# Mutating a nanobody against a Bradyrhizobium transglycosylase-like protein

An arginine on a target helix stood out in the starting model: the nanobody packed against it, hydrogen-bonded to its backbone and paired with its charge. The target was a transglycosylase-like protein with an SLT domain, from Bradyrhizobium.

Target sequence: MAGVDDIIARESAGDPNATNSRSSAGGLGQFIDSTWLDMLQRHRPDLLQGRSRADLLQLKFDPQLSKDMTAAYAADNNAVLSKAGIPITPGATYLAHFAGPQGAVNVMNADPATPVSAILDRSAITSNPFLRNMSAADLRAWADGKKSQKGTKPTQGPVPDTVPTPELGNIFAQLAPVSLPALTVPSAQPQLATPLVGSGPTFSYIPELLKRQKALS

Starting nanobody: DVQLVESGGGLVQAGGSLGLSCAASGTTLGRNTWGWYRQAPGKQREMVATSFGETYADYADSAKGRFTISRDNAKNTVYLQMNSLKPEDTAVYYCNYESSESRLSAPDYWGQGTQVTVSS

A model of the two together, with the target as the first chain:
């Protein structure tokens, strides 16, 4: 199984302030905003109380929380892989971190010659241009850490300046500016009513694991 | 393909109420991030309300206490209930959706917008 430290090294080179010019990916695990918020809801719902969305997003740069969420995400993803019949290997675990659990299942199940552009959505290719000419076999080998193309790490953006300007390709899609917007107000908010909750299985094994880790601090 | 269709806009007197709907197709509400934004003439688009997971909601200061975001998973629809409307709430209101299924990217989708006009 890929260790949390290996995932962090590949994603951010251990820089808790790492950002990405092509996406909202940030912090040690390089989570995009929507995945980060989903992970907090699943594993640290206590942190949602009294915090605005902008404050929650800033937490991705907390080194210990980001490390804890990377471990939780790996465990959640491994459960999805196992249910799909995919053997849990370090490469498969990293692929799920990189491409999401369903993306990893799709890549692992594809014919080896299938182009990655036929498996992952177009926005994934646009944000990660190195995928454009890969096959499923190439991506699996890359996730295993094999040097198919000089061992390039795709997640580190150049960050020579303090605050990156938004890329033109990002203006449509992202709430990704890392600034704390003035719109955020920590307060008790009305909760959504969900009339049909709990249809279909979800992965919920992590809350107990996080409780044990918290107790060890 | 994800499509978002807003409805429920219209003309309403100040102090009145209006309910907006955003019907989604090509996806399910699930744990994804949803939001309502608005754009008044000559102004930048601004967030009004956002929701993710099953229970979290956050609001702009201008909407807090008056607007409520909610969802109906069976109808695949997100709502914005707007009460105590003011003329400054006049704007085109947009529904927005972000996927949480991929770390690689979060493509977001926008509806075409629905006009809300609040008269004095």
């Amino acid at each position: 199984m890929a260790g949390v430290d290996d995932i962090i090294a590949r994603e951010s080179a251990g820089d808790p302030n790492a950002t990405n010019s092509r996406s909202s990916a940030g912090g040690l695990g390089q989570f995009i905003d929507s995945t980060w918020l989903d992970m907090l809801q699943r594993h640290r719902p206590d942190l949602l109380q009294g915090r605005s969305r902008a404050d929650l997003l800033q937490l991705k740069f907390d080194p210990q929380l980001s490390k804890d969420m990377t471990a939780a995400y790996a465990a959640d993803n491994n459960a999805v892989l196992s249910k799909a019949g995919i053997p849990i290997t370090p490469g498969a675990t990293y692929l799920a971190h990189f491409a999401g659990p369903q993306g990893a299942v799709n890549v692992m199940n594809a014919d080896p010659a299938t182009p990655v552009s036929a498996i992952l959505d177009r926005s994934a290719i646009t944000s990660n241009p190195f995928l454009r000419n890969m096959s499923a076999a190439d991506l699996r080998a890359w996730a295993d850490g094999k040097k198919s193309q000089k061992g390039t790490k795709p997640t580190q953006g150049p960050v020579p300046d303090t605050v990156p300007t938004p890329e033109l390709g990002n203006i449509f899609a992202q709430l990704a500016p890392v600034s704390l917007p003035a719109l955020t107000v920590p307060s008790a908010q009305p909760q959504l009513a969900t009339p049909l909750v709990g249809s279909g299985p979800t992965f919920s094994y992590i809350p107990e694991l996080l409780k044990r880790q918290k107790a060890l601090s | 393909d994800v499509q978002l269709v807003e409805s429920g806009g219209g003309l309403v007197q100040a102090g009145g109420s209006l309910g907006l709907s955003c019907a989604a197709s090509g996806t399910t509400l699930g744990r994804n991030t949803w939001g309502w934004y608005r754009q008044a003439p000559g102004k930048q688009r601004e967030m009004v309300a956002t929701s993710f997971g099953e229970t979290y909601a956050d609001y702009a200061d201008s909407a807090k206490g008056r607007f409520t975001i909610s969802r109906d998973n069976a109808k695949n629809t997100v709502y914005l209930q707007m009460n105590s409307l003011k003329p400054e709430d006049t704007a085109v209101y947009y529904c927005n959706y972000e996927s949480s299924e991929s770390r690689l990217s979060a493509p977001d989708y926008w509806g075409q917008g629905t006009q809300v006009t609040v008269s004095s």

All structures and mutation effects were computed, not measured by experiment. Numbering runs sequentially along each chain and follows no antibody scheme. Each design was made from the best so far, called the parent, and all mutations were in the binder.

## 1. R31T+T55G

In CDR1, R31 formed a salt bridge with target D38 and lay against the like-charged target R42. T55 in CDR2 had no steady partner. The pair was predicted to be detrimental to binding.

No reliable pose emerged. Losing the salt bridge may have mattered, though the added glycine could also have loosened CDR2.

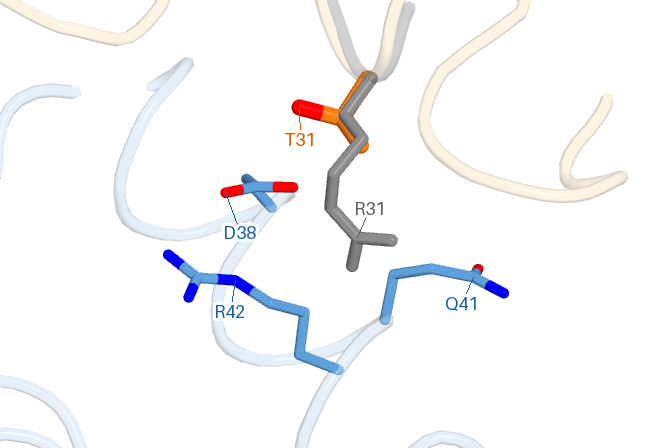
R31T on the parent's pose near target D38, Q41 and R42, with the old side chain gray, the new one orange and target residues blue. Throughout, dashed lines are the polar contacts of just the one model drawn; the description keeps to bonds found in a majority of the models.

## 2. E54G+E101R

E54 in CDR2 grazed target Q41 and T194, while E101 in CDR3 brushed target G100 and P101. Due to these mutations, the modelled interaction was severely undermined.

The binder could not be placed with confidence. Such faint contacts did not explain the loss, although the shift toward positive charge may have contributed.

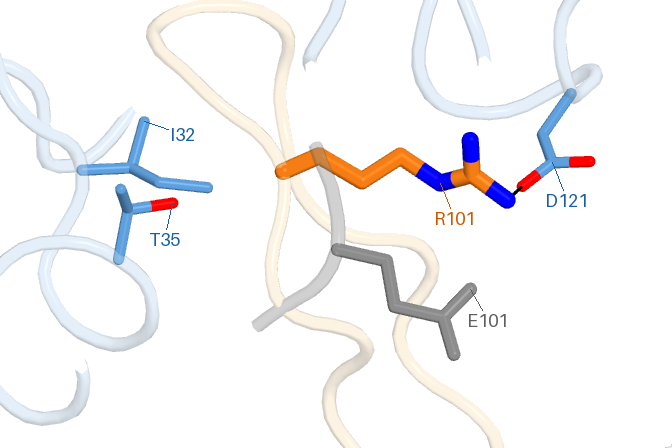
E101R with target I32, T35 and D121.

## 3. T33V

T33 in CDR1 only skimmed target S34, L37 and R53. The bottom line on T33V was improved predicted binding, and this design became the parent.

The pose shifted, and V33 settled against target S34 and L37. Valine replaces threonine's hydroxyl with a methyl group, which probably suited the nonpolar leucine.

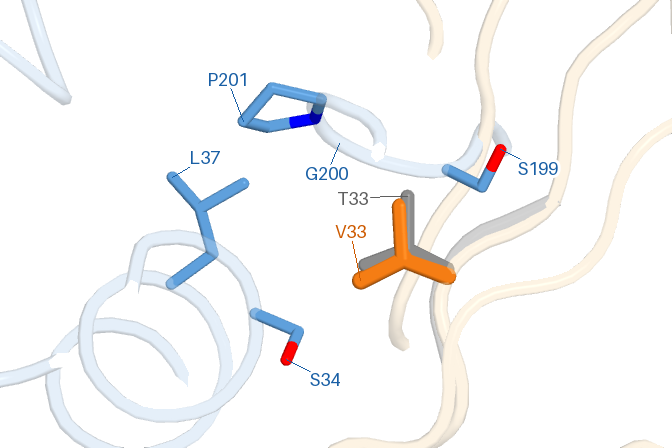
T33V, with the old binder laid onto the new pose, near target S34, L37 and S199 to P201.

## 4. E98N

E98 in CDR3 rested against target S34. With E98N, the binder was predicted to hold the target less firmly.

In a different pose, N98 kept that contact and added a hydrogen bond to the serine. The negative charge may have been worth more than the new bond, though the local contacts did not show why.

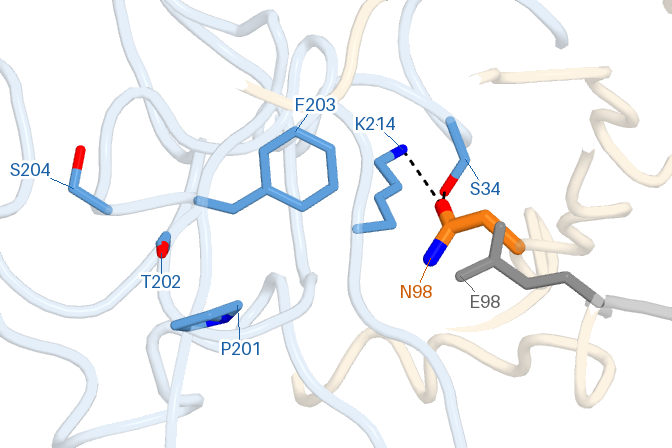
E98N with target S34, P201 to S204 and K214.

## 5. Y56G+L104R

Y56 in CDR2 hydrogen-bonded to the backbone of target R51 and R53 and leaned on target L56. L104 in CDR3 nestled against target F98, A99 and A124. The computed effect was strongly unfavorable.

No dependable pose was found. Removing an aromatic ring or pushing a charge into a nonpolar patch could each have been responsible.

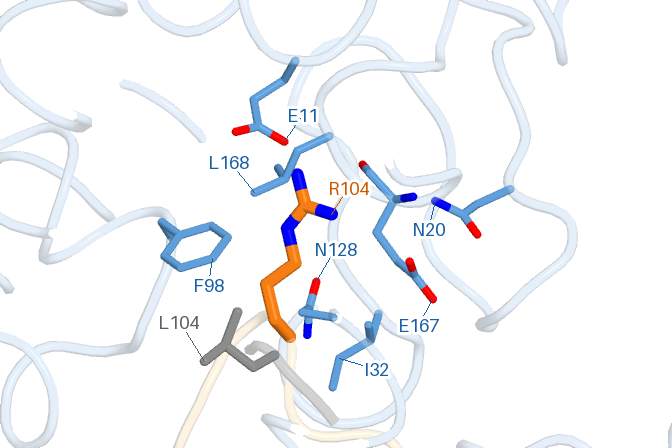
L104R on the parent's pose, with target residues including E11, I32, F98 and N128.

## 6. G35R

G35 in CDR1 made no lasting contact with the target. Relative to the parent, G35R was expected to harm binding.

The pose shifted, and binder M47 met target R53, but the new arginine also came close to that residue. Repulsion between the positive charges plausibly outweighed the added packing.

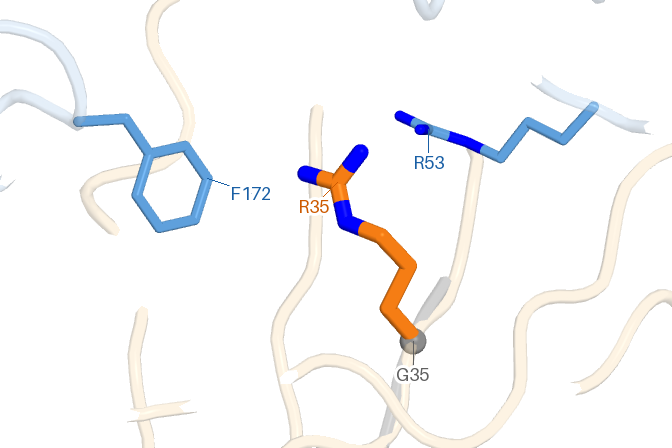
G35R, with the old binder laid onto the new pose, near target R53 and F172.

## 7. R103N+P107T

In CDR3, R103 formed a salt bridge with target E11, hydrogen-bonded to the backbone of target Q30 and H97, and lay against target H97 and F98. P107 touched target S123. The mutations reinforced the modelled interaction, and both were carried forward.

In a shifted pose, N103 packed against target F31 and hydrogen-bonded to the backbone of target I32 and H97, while its own backbone bonded to that of target F98. T107 added a hydrogen bond to target S123, and binder S102 reached target A99. The shorter asparagine may have let the loop sit closer, but neither mutation was tested alone.

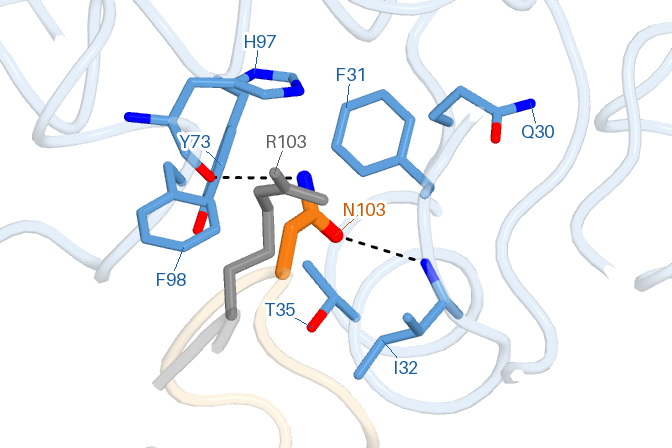
R103N with target residues including F31, I32, H97 and F98.

## 8. Y56P+N103R

Y56 lay against target L48 and L56 and bonded to the backbone of target R51 and R53. N103 engaged target F31, I32, H97 and F98. The bottom line was much poorer predicted binding.

The model gave no trustworthy pose. Arginine at 103 had allowed one in earlier designs, so suspicion fell more on proline, which lacks tyrosine's aromatic ring and hydroxyl.

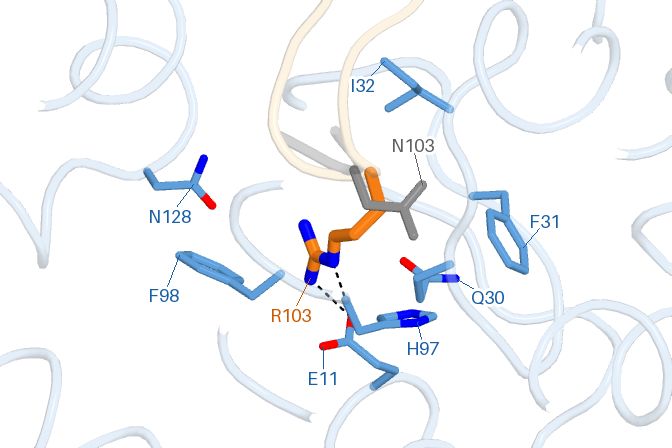
N103R with target residues including E11, Q30, H97 and F98.

## 9. E101Y+S102Y

E101 lightly touched target T35, Y73 and A99 to P101. S102 bonded through its backbone to target T35 and rested on target A99. With both tyrosines, the binder was expected to hold the target far less firmly.

The pose changed. Y101 made only glancing contacts, while Y102 lay against target G103, L120 and D121, without the bond to T35. The adjacent rings were perhaps too bulky for the loop's previous seat.

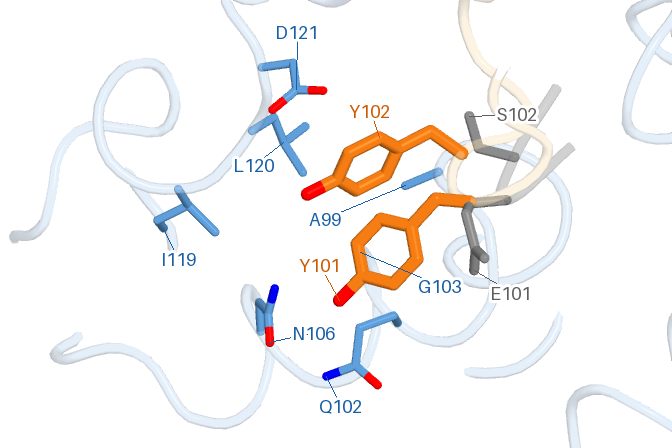
E101Y+S102Y with target residues including A99, Q102, G103, L120 and D121.

## 10. G53F+E54H

Both CDR2 residues only grazed target Q41. The predicted effect was highly unfavorable.

No convincing pose remained to explain it. The turn may have needed glycine's flexibility, or the charge of E54, also removed in design 2, may have mattered.

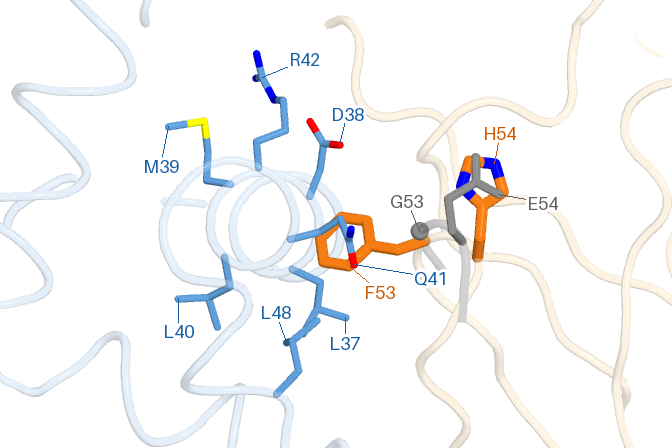
G53F+E54H on the parent's pose, with target L37 to R42 and L48.

## 11. A106P

A106 in CDR3 had no consistent target partner. A106P was predicted to be about neutral for binding, and the parent was kept.

As the pose shifted, P106 met target I32 and binder S105 hydrogen-bonded to target S127, but binder N103 lost its backbone bond to target F98. The gains and the loss may have cancelled.

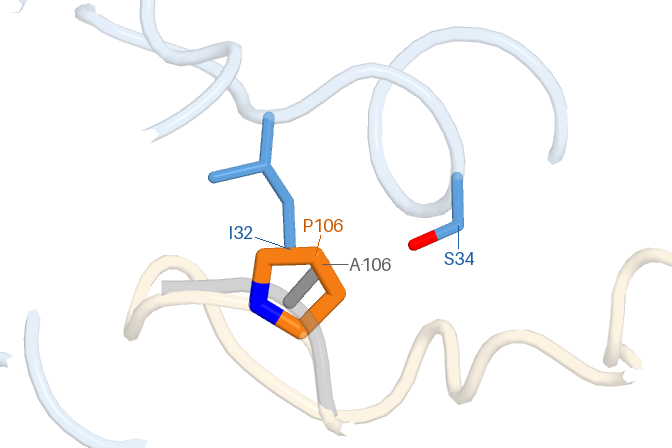
A106P with target I32 and S34.

## 12. S102A+D108R

S102 touched target A99 and bonded through its backbone to target T35, whereas D108, also in CDR3, had no steady contact. Due to this pair, the computed interaction was weakened.

In a shifted pose, A102 kept the bond but lost the packing. R108 found no stable partner, although binder T107 gained a hydrogen bond to target D121. Either the lost packing or the charge reversal could have been the cause.

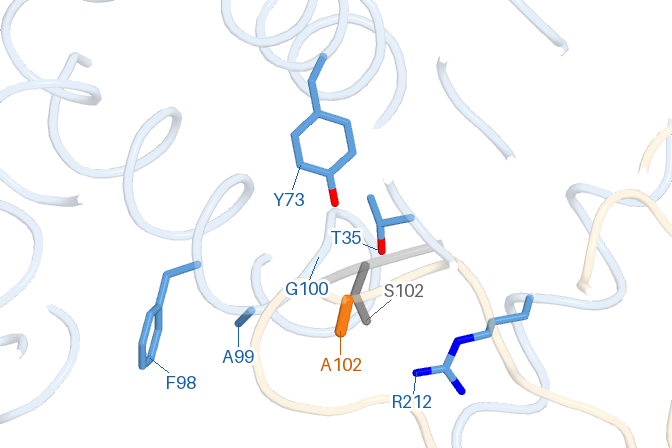
S102A with target residues including T35, Y73 and A99.

## 13. R31N+N103Y

In this parent, R31 merely sat near the like-charged target R42. N103 packed against target F31 and bonded to the backbone of target I32, H97 and F98. The verdict was far poorer predicted binding.

The pose shifted, with N31 just brushing target D38 and Q41. Y103 hydrogen-bonded to target E11 and K153 and lay against target E11, H97 and F98, but the backbone bonds were gone, and binder S102 lost target A99. The larger ring may have displaced CDR3, though R31N could have shared the blame.

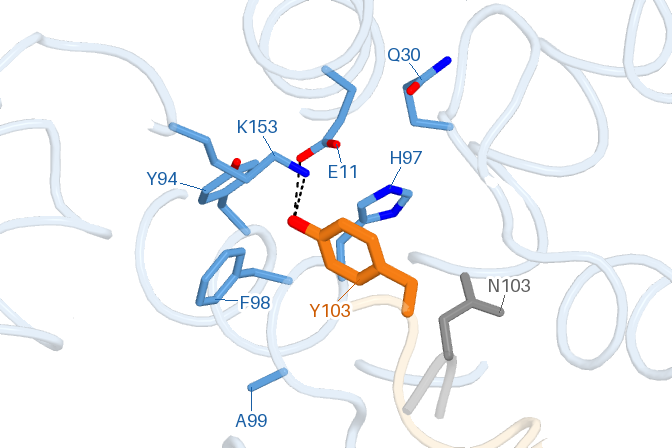
N103Y with target residues including E11, H97, F98 and K153.

## 14. S100A+Y109F

In CDR3, S100 sat against target S34 and D38, while Y109 had no regular partner. With these mutations, the binder was predicted to hold the target more firmly, and both were kept.

The pose was different, yet A100 retained the same neighbors, and F109 only skimmed target S123. Each mutation removed a hydroxyl, possibly lowering the cost of shedding water, but the contacts did not reveal which helped.

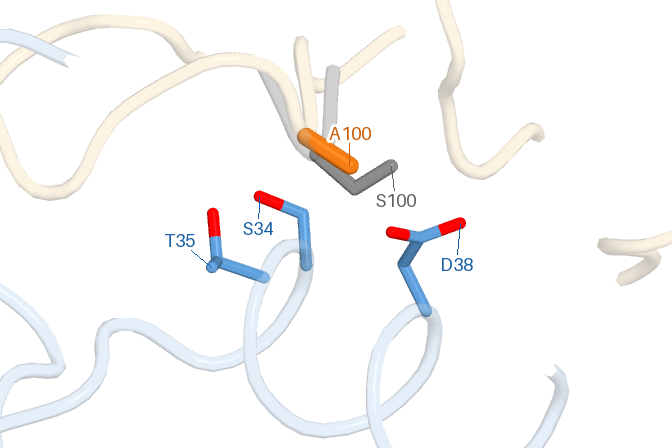
S100A with target S34, T35 and D38.

## 15. R31V

R31 again formed a salt bridge with target D38 and lay against target R42. R31V was computed to be strongly unfavorable.

In a changed pose, V31 kept only the packing against target D38. The long, charged side chain apparently gave more than its closeness to target R42 cost, consistent with designs 1 and 13.

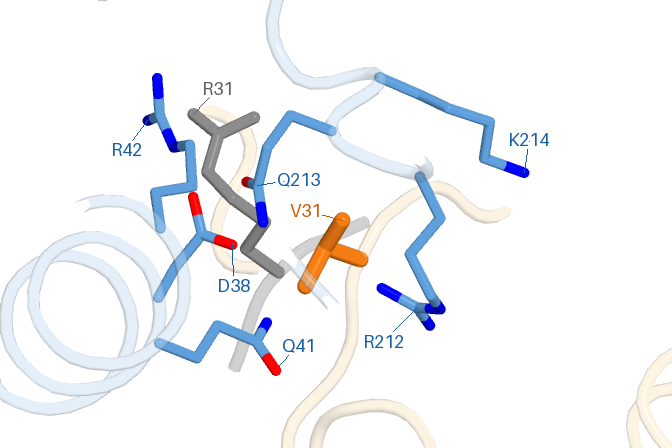
R31V with target D38, Q41, R42 and R212 to K214.

## The best design and what the target favored

Design 14, carrying T33V+S100A+R103N+P107T+Y109F, was the best overall. It was predicted to bind far better than the start, with a confidently modelled interface.

Final sequence: DVQLVESGGGLVQAGGSLGLSCAASGTTLGRNVWGWYRQAPGKQREMVATSFGETYADYADSAKGRFTISRDNAKNTVYLQMNSLKPEDTAVYYCNYESAESNLSATDFWGQGTQVTVSS

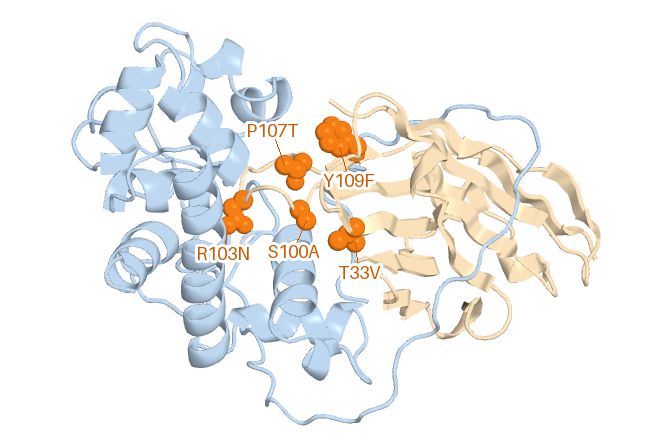
The final complex, with the target pale blue, the binder pale orange and side chains that differ from the start as orange spheres.

In CDR1, the predictions favored arginine at 31 to pair with target D38, and nonpolar valine at 33 against target S34 and L37. In CDR2, aromatic F52 and Y56 covered the surface around target L37, L48 and L56, while Y56 and D58 bonded to the backbone of target R53.

In CDR3, they favored glutamate over asparagine at 98. With less certainty, because these positions were mutated only in pairs, they favored small residues at 100 and 102, asparagine at 103 for bonding to the target backbone, and a nonpolar side chain at 104 against target F98, A99 and A124.

They disfavored a positive charge at binder position 35 beside target R53, bulky rings at 101 to 103, and designs that replaced the binder's R31, G53, E54 or Y56.